# Fitting an antibody to the loops and strands of a CopC domain

How does an antibody grip a surface where charged groups, small hydrophobic patches and loop backbone lie side by side? Covering nonpolar atoms is favorable, but polar groups stripped of water need new partners. That is the problem at this site on a CopC domain-containing protein from Alphaproteobacteria. All structures and binding effects described here are computed predictions, not measurements.

Target sequence: MKVKLGAGLVTAAFLCMSAGAAFAHSFLVDASPSAKDHVAASPKLVKLRFGGGVEAAYSTIAILGADGKTIVEGAKGAPDKPRELTLDAPDLAAGKYTVKYRVLSSDGHIVEGKYEFTVDAH

Starting antibody Fv: VH: QVQLVQSGAEVKKPGSSVKVSCKASGYTFTNQIINWVRQAPGQGLEYLGIILSKDDFTNYNEKFKGRVTITADKSTSTAYMELSSLRSEDTAVYYCARTKFSGGSHGAYFDVWGQGTMVTVSS VL: DVVMTQSPLSLPVTLGQPASISCRSSQSLLDSEGNTRLYWFQQRPGQSPRRLIYQASNRASGVPDRFSGSGSGTDFTLKISRVEAEDVGVYYCMQLLQAPPTFGQGTKLEIK

Co-folded model of the target and the binder:
Amino acid sequence: MKVKLGAGLVTAAFLCMSAGAAFAHSFLVDASPSAKDHVAASPKLVKLRFGGGVEAAYSTIAILGADGKTIVEGAKGAPDKPRELTLDAPDLAAGKYTVKYRVLSSDGHIVEGKYEFTVDAH
Amino acid sequence: QVQLVQSGAEVKKPGSSVKVSCKASGYTFTNQIINWVRQAPGQGLEYLGIILSKDDFTNYNEKFKGRVTITADKSTSTAYMELSSLRSEDTAVYYCARTKFSGGSHGAYFDVWGQGTMVTVSS
Amino acid sequence: DVVMTQSPLSLPVTLGQPASISCRSSQSLLDSEGNTRLYWFQQRPGQSPRRLIYQASNRASGVPDRFSGSGSGTDFTLKISRVEAEDVGVYYCMQLLQAPPTFGQGTKLEIK
């Protein structure tokens, strides 16, 4: 399923799940940090888990700052973690951040979305 | 009889741009990926990026982000790769190649290749 | 980036004899679904590459059975049981585990 992003749609990405639908076998199931999380310290990585197979080599995850600029971008698969993609995070100052993902499922469907999280004082 | 036919060789000056075409036939163009790869003379292969035209989905090698643009024309089943701010090290044969998805388990990656397009960058 | 290292880079072989090409990755190529994301391509002189082996060990359609792939984790091998004249060319391994896809340097197979 494609999620069209705009202000305030982060929660919808999780809910889209939304039934899963014939739309997508690889919808986002879990995230760390997750939408609206407040984390006590800068996360070492962003971890996204999907309902089905994903093509890490054709996919991206990005962390955006409050100004909307990309801080870091990439995507790696984890051999012992089914259906997960990760992105190593740099040391993030206290503040609000956006995770944006553009993921190709192994069946050829696109899963896109974004959500915000907050890093509290380190 | 799946086929990818690319545009002809080009000679370019440093600082200019080049746009290479890749016309697909024999399959449903919009629901399969076109990859772009290049090969400098006497060198190995280097990935540039992809397009899935059904969704206007692109993904680029970070090394070329900002200089490479991949597009498609669904009505002519043609993918395009444009590389800007050309330098002599961009001299290479540029290939398009398909990745086919059949649903379920996994794709057939780089299963059909175009014939290649020589791009020469010299003053 | 995942680094792919091939050896040898040049491989002269007597016609009819076996050939073996090694590919090593800087990290495991096993994905989250148990597939090994390692692929082999053949590029004959003056031609574009063609797919030879997918997922480390499966021959692509139309590839003669004298070609075989093996290996797991980080160490992979392409073997040709009896080299024929048409096998001259450069052989590349490629990983498709994570972005960007990366290739080995190539192994040039020549007939002595």
């Amino acid at each position: 399923m494609k999620v069209k992003l705009g202000a305030g749609l982060v929660t919808a990405a999780f809910l889209c799940m939304s039934a899963g639908a014939a739309f997508a076998h690889s919808f986002l199931v879990d995230a760390s940090p997750s939408a609206k999380d407040h984390v006590a310290a800068s996360p070492k990585l962003v971890k996204l888990r999907f309902g089905g197979g994903v093509e890490a080599a054709y996919s991206t995850i990005a962390i955006l700052g409050a100004d909307g600029k990309t801080i870091v971008e990439g995507a790696k698969g984890a051999p012992d973690k089914p259906r997960e993609l990760t992105l190593d995070a740099p040391d993030l100052a206290a503040g609000k951040y956006t995770v944006k993902y553009r993921v190709l499922s192994s069946d050829g469907h696109i899963v896109e979305g974004k959500y915000e999280f907050t890093v509290d004082a380190h | 009889q799946v086929q990818l036919v690319q545009s002809g060789a080009e000679v370019k000056k440093p600082g200019s741009s080049v746009k290479v075409s890749c016309k697909a036939s024999g399959y449903t163009f919009t629901n399969q990926i076109i990859n772009w790869v290049r090969q400098a003379p006497g060198q190995g292969l280097e990935y540039l990026g992809i397009i899935l035209s059904k969704d206007d989905f692109t993904n680029y090698n970070e090394k070329f982000k900002g200089r490479v643009t991949i597009t498609a024309d669904k009505s002519t089943s043609t993918a395009y790769m444009e590389l800007s701010s050309l330098r002599s090290e961009d001299t290479a044969v540029y290939y398009c190649a398909r990745t086919k998805f059949s649903g379920g388990s996994h794709g057939a990656y780089f299963d059909v290749w175009g014939q290649g397009t020589m791009v020469t960058v010299s003053s | 980036d995942v680094v792919m290292t091939q050896s040898p880079l040049s491989l002269p072989v007597t016609l009819g004899q076996p050939a073996s090409i090694s590919c090593r990755s800087s990290q495991s190529l096993l994905d989250s679904e148990g597939n090994t994301r390692l692929y082999w391509f053949q590029q004959r002189p003056g031609q574009s590459p063609r797919r030879l082996i997918y997922q480390a060990s499966n021959r692509a359609s139309g590839v003669p059975d004298r070609f075989s792939g093996s290996g797991s984790g980080t160490d992979f091998t392409l073997k040709i049981s009896r080299v024929e004249a048409e096998d001259v060319g450069v052989y590349y391994c490629m990983q498709l585990l994570q972005a960007p896809p990366t290739f080995g340097q190539g192994t040039k197979l020549e007939i002595k």

HC and LC mark residues of the antibody's heavy and light chains, numbered sequentially along each chain. Each variant is compared with the parent sequence, meaning the best design so far.

## The rim around target Y58

Problem: Is the interaction with the target likely to be reinforced by HC I33->P + HC N59->Y?

Solution: No, it is predicted to be severely undermined. In the parent sequence, HC I33 rests against target Y58, and HC N59 hydrogen-bonds to that residue's backbone. The variant cannot be placed reliably on the target. Proline may distort CDR-H1, or tyrosine may be too large to replace asparagine.

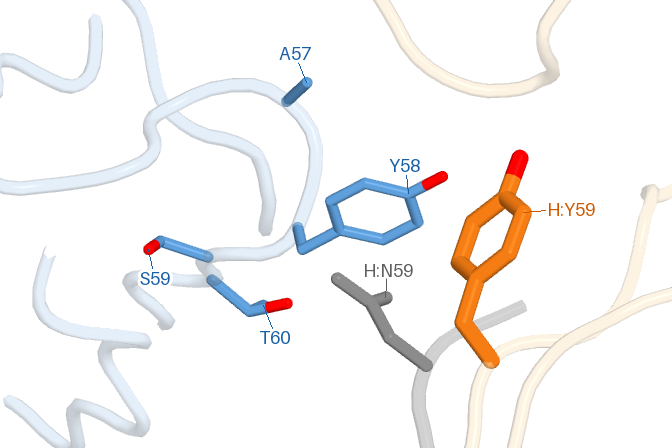
HC N59->Y near target A57, Y58, S59 and T60, with the old side chain gray, the new one orange and the target's residues blue. Only one of the repeated predictions is pictured each time, with dashes for its possible hydrogen bonds; some don't hold up in repeat predictions, and the text doesn't count them.

Problem: Does HC D55->E + HC T99->S + HC Y109->I + LC A99->S compromise binding relative to the parent sequence?

Solution: Yes, predicted binding suffers. HC T99 and HC Y109 hydrogen-bond to target Y58 and E55, respectively, and neither replacement holds a steady contact. The other two edits preserve packing on target I110 and A57. The CDR-H3 losses probably outweigh gains elsewhere, including a hydrogen bond from LC Q98 to the backbone of target G77.

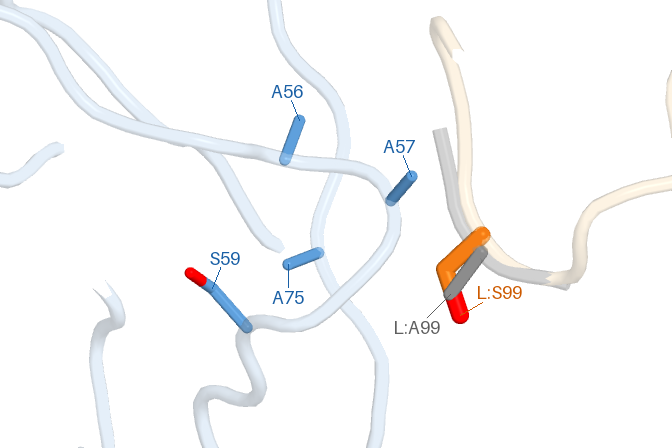
LC A99->S beside target A56, A57, S59 and A75.

Problem: For binding to the target, is the HC I33->W + HC F57->W variant an upgrade or a downgrade?

Solution: A large predicted downgrade. HC I33 ordinarily touches target Y58, while HC F57 lies against target R102 and I110. Two bulky indoles may overcrowd this area, although there is no trustworthy model of the complex to confirm it.

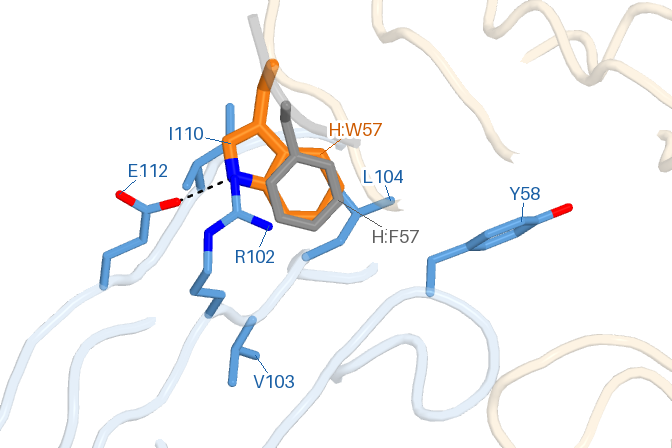
HC F57->W with target Y58, R102, L104 and I110.

Problem: Is HC I33->W + HC D55->E + HC T58->Y + HC N59->M likely to reinforce the interaction?

Solution: No, the modelled interaction is greatly weakened. The original residues contact target Y58, R102 and I110, whereas the variant finds no convincing placement. Methionine cannot reproduce the amide hydrogen bonding of HC N59, and tryptophan again adds bulk at HC position 33, but no single edit can be blamed.

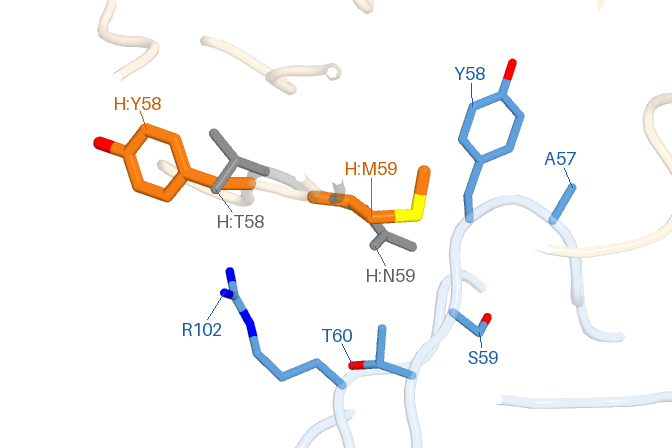
HC T58->Y + HC N59->M near target Y58, T60 and R102.

## The target's L104 to I110 stretch and neighboring loops

Problem: Does HC F57->Y + HC F101->Y + LC R37->Y + LC L97->W compromise binding?

Solution: Yes, it is expected to. HC Y57 adds hydrogen bonds to the target backbone, HC Y101 trades target E55 for D107, and LC W97 covers target G77 to P79. However, LC Y37 loses the salt bridge that arginine makes with target E55. The added contacts plausibly fail to repay the loss of that charge pair.

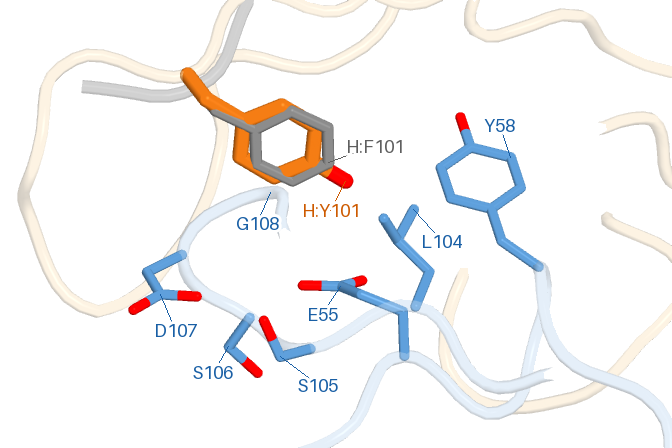
HC F101->Y among target E55, L104, S106, D107 and G108.

Problem: Is the HC I33->M + HC D55->F + HC F57->W + LC A99->T variant an upgrade or a downgrade?

Solution: A steep downgrade in computed binding. All four original residues already touch the target, at Y58, I110, R102 or A57, and each replacement is longer or bulkier. Crowding is possible, but the variant's position is too uncertain to tell.

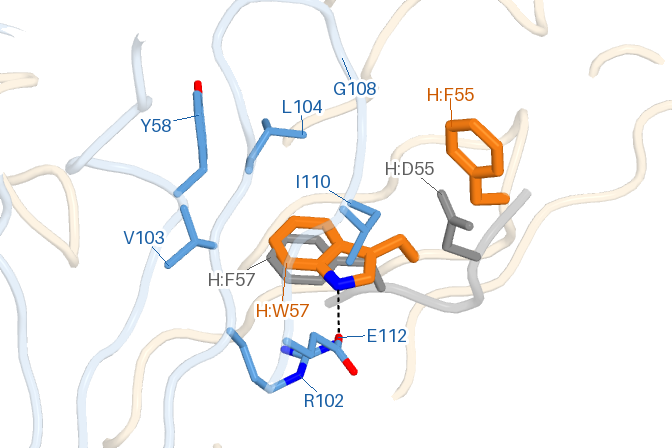
HC D55->F + HC F57->W near target R102, L104, I110 and E112.

Problem: Is the interaction likely to be reinforced by HC L52->F + HC T99->D + LC D31->N + LC L97->F?

Solution: Yes, it is predicted to be reinforced, and this variant becomes the parent sequence. Where HC L52 meets target I110, HC F52 reaches target L104 and G108. LC F97 settles onto target G77, which leucine only grazes. Glycine leaves its backbone accessible, so flat rings may suit both spots. HC D99 keeps the hydrogen bond to target Y58, and LC N31 just brushes target D80. The gain belongs to the four edits as a group.

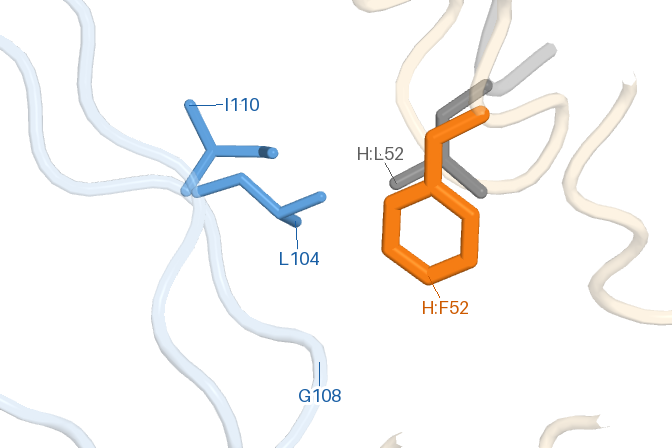
HC L52->F beside target L104, G108 and I110.

## CDR-L3 and the heavy-chain loops

Problem: Does HC Y109->I + LC F97->L compromise binding relative to the parent sequence?

Solution: Yes, modelled binding weakens. HC I109 gives up the tyrosine's hydrogen bond to target E55 and its packing on target E55 and Y58. LC L97 leaves target G77 and only skims target A56 and A57. New backbone hydrogen bonds from LC N31 and LC S32 to target P79 apparently do not compensate.

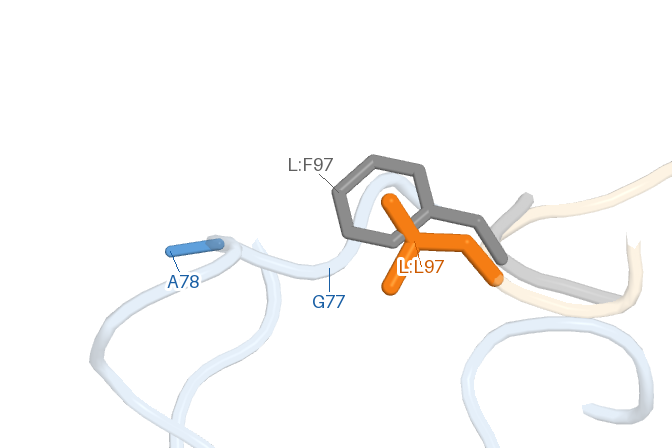
LC F97->L next to target G77 and A78.

Problem: Is the HC D55->S + LC P101->D variant an upgrade or a downgrade?

Solution: A major downgrade, by prediction. In the parent sequence, HC D55 leans on target I110, and LC P101 sits at the edge of target A57 and Y58. No dependable complex emerges for the variant. Proline may matter for loop shape despite its light contact, and aspartate could be costly to bury.

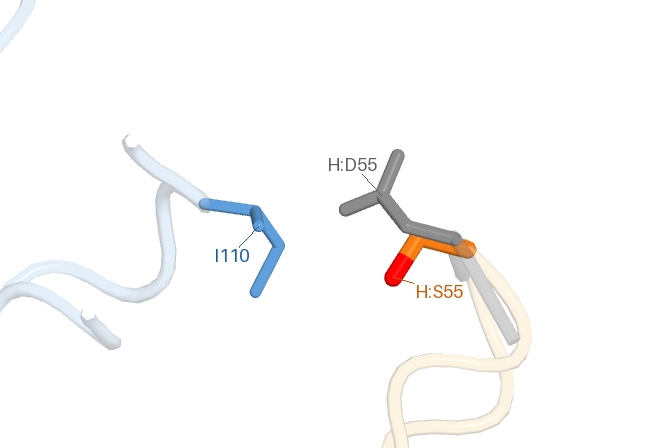
HC D55->S beside target I110.

Problem: Is HC K54->G + HC F57->Y + LC A99->I + LC P101->E likely to reinforce the interaction?

Solution: No, it is expected to undermine it badly. The parent sequence sets HC F57 against target R102, L104 and I110, and LC A99 against target A57, while the other two residues make marginal contact. The variant's contacts cannot be read with confidence. Introducing glycine and removing proline might loosen two loops at once.

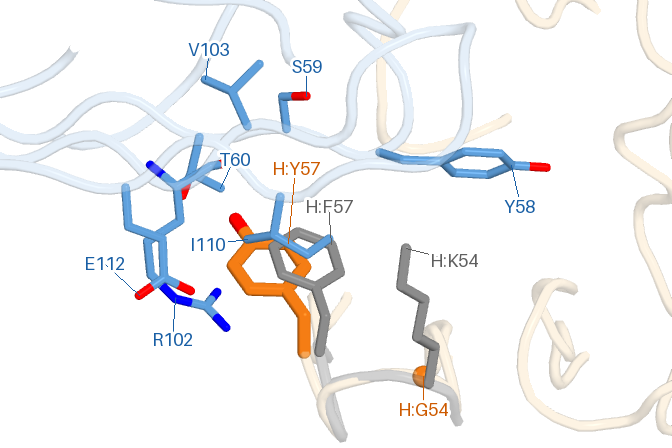
HC K54->G + HC F57->Y, laid onto the parent sequence's pose, near target Y58, R102 and I110.

Problem: Does LC L96->R + LC F97->L compromise binding?

Solution: Yes, computed binding declines. LC R96 gains a salt bridge to target E55 but abandons leucine's packing on target A57 and Y58. LC L97 still contacts target G77, along with A78 and P79. Because LC R37 already pairs with target E55, a second arginine may be worth less than the nonpolar contact it displaces.

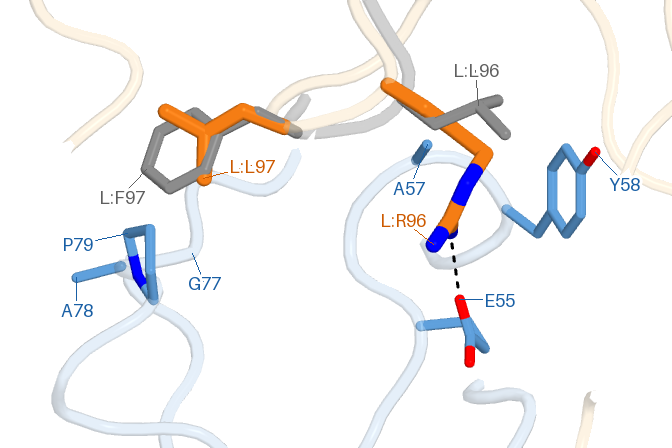
LC L96->R + LC F97->L with target E55, A57, Y58 and G77 to P79.

Problem: Is the HC F52->L + LC F97->L variant an upgrade or a downgrade?

Solution: A predicted downgrade. The restored leucines make only glancing contact, whereas HC F52 covers target L104 and G108 and LC F97 covers target G77. This reversal suggests that at least one of the rings contributes to the earlier gain, without showing which.

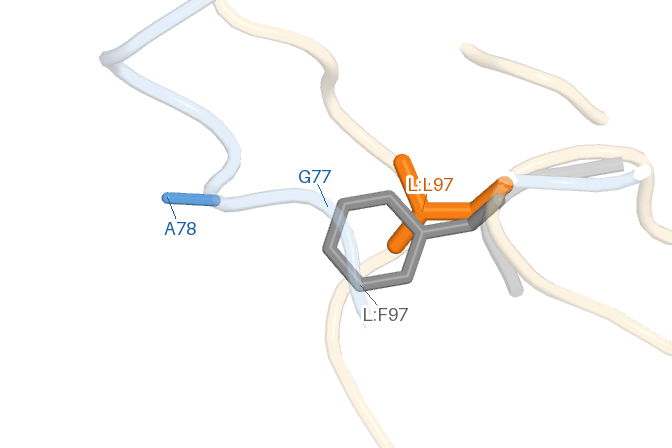
LC F97->L alongside target G77 and A78.

## Target E55 to Y58 and the flanking contacts

Problem: Is the interaction likely to be reinforced by HC Y109->P + LC L96->I?

Solution: Yes, the modelled interaction strengthens, and both edits enter the parent sequence. HC P109 loses the tyrosine's contacts with target E55 and Y58, but HC H106 now hydrogen-bonds to target E55. Proline may reshape CDR-H3 to allow this handover, which neither variant with HC I109 shows. LC I96 keeps target Y58 while releasing A57, and LC F97 and LC Q98 gain hydrogen bonds to the backbone of target A57 and G77, respectively. Either edit could drive the improvement.

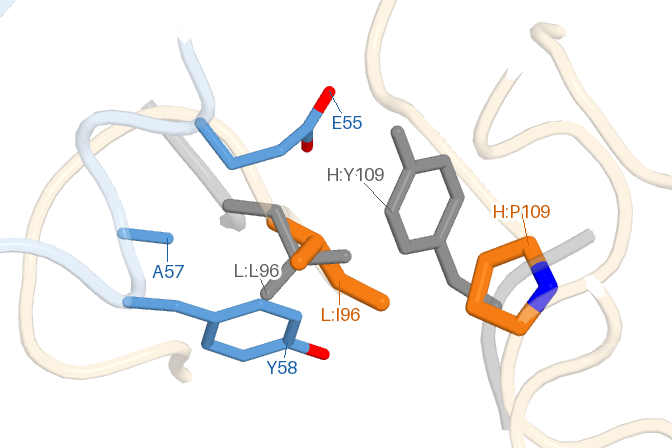
HC Y109->P + LC L96->I around target E55, A57 and Y58.

Problem: Does HC F52->Y + HC D55->E + LC I96->V + LC Q98->L compromise binding?

Solution: Yes, predicted binding falls sharply. LC L98 still touches target K76 but loses glutamine's packing and hydrogen bond at target G77. HC Y52 gains a hydrogen bond to the backbone of target G108 while losing target I110. HC E55 and LC V96 retain their partners. These modest changes do not fully explain so large a drop.

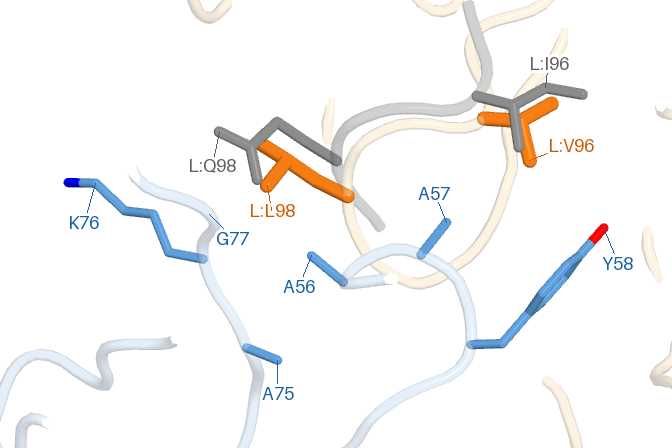
LC I96->V + LC Q98->L near target A57, Y58, K76 and G77.

Problem: Is the HC F57->M + LC P101->G variant an upgrade or a downgrade?

Solution: A large downgrade in expected binding. The antibody shifts on the target: HC F57 spans target Y58, R102, L104 and I110, but HC M57 lands on target T60, I61, K100 and Y101. LC G101 loses target A57, and HC K54 ends up near the similarly charged target R102. The aromatic ring, the proline or both probably help to hold the original orientation.

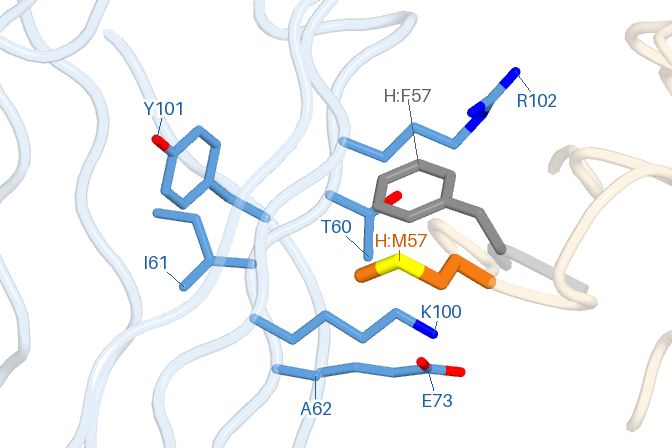
HC F57->M, with the earlier binder laid onto the new pose, near target T60, I61, K100 and Y101.

Problem: Is HC N59->D + LC F97->H likely to reinforce the interaction?

Solution: No, the prediction is for a much weaker interaction. HC N59 hydrogen-bonds to the backbone of target Y58, and LC F97 lies across target G77 to P79, but the variant has no credible bound arrangement. Aspartate lacks asparagine's hydrogen-bond donor, and histidine is more polar than phenylalanine, so either could be responsible.

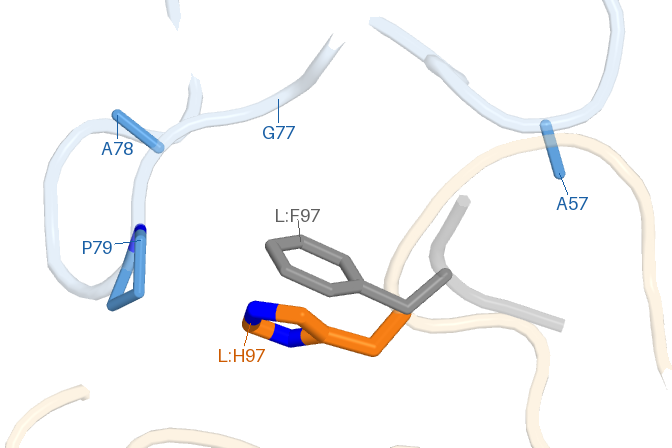
LC F97->H, laid onto the parent sequence's pose, with target A57 and G77 to P79.

Problem: Does HC D55->N + LC I96->A compromise binding?

Solution: Yes, modelled binding is poorer. HC N55 keeps only a faint hold on target I110. LC A96 still reaches target Y58, but HC I33 and HC N35 lose their contacts with it. The smaller side chain may let the pocket around that tyrosine slacken, a cost apparently not offset by a new salt bridge between LC E33 and target R83.

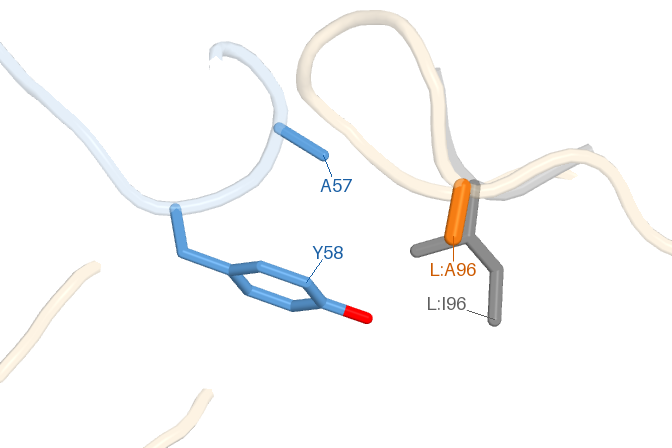
LC I96->A beside target A57 and Y58.

## The whole interface

The best design carries HC L52->F + HC T99->D + HC Y109->P + LC D31->N + LC L96->I + LC L97->F. It is predicted to bind far better than the starting antibody, and its interface is modelled with moderate confidence.

Final sequence: VH: QVQLVQSGAEVKKPGSSVKVSCKASGYTFTNQIINWVRQAPGQGLEYLGIIFSKDDFTNYNEKFKGRVTITADKSTSTAYMELSSLRSEDTAVYYCARDKFSGGSHGAPFDVWGQGTMVTVSS VL: DVVMTQSPLSLPVTLGQPASISCRSSQSLLNSEGNTRLYWFQQRPGQSPRRLIYQASNRASGVPDRFSGSGSGTDFTLKISRVEAEDVGVYYCMQIFQAPPTFGQGTKLEIK

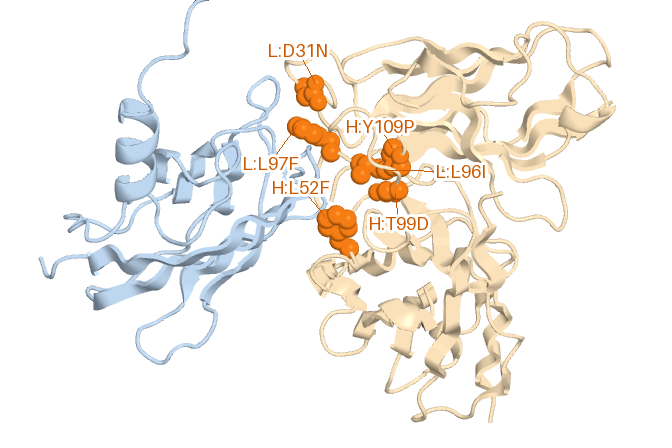
The final complex, with the target pale blue, the binder pale orange and the side chains that differ from the start as orange spheres.

The predictions favor a close-fitting pocket around target Y58, with nonpolar walls from HC I33, HC I50 and LC I96, and hydrogen bonds from HC N35, HC N59 and HC D99. They favor phenylalanines at HC positions 52 and 57 over target L104 and I110, and at LC position 97 over target G77 to P79, where LC Q98 adds an amide for the backbone. Target E55 appears best served by the positive charge of LC R37 plus a hydrogen bond from CDR-H3.

They disfavor variants that replace HC I33, HC D55, HC F57, HC N59 or LC P101, or that shrink or charge LC position 96. Those edits always come with others, so each warning is an inference. An added hydrogen bond or salt bridge is no assurance of better predicted binding when it comes at the expense of established packing or charge pairing.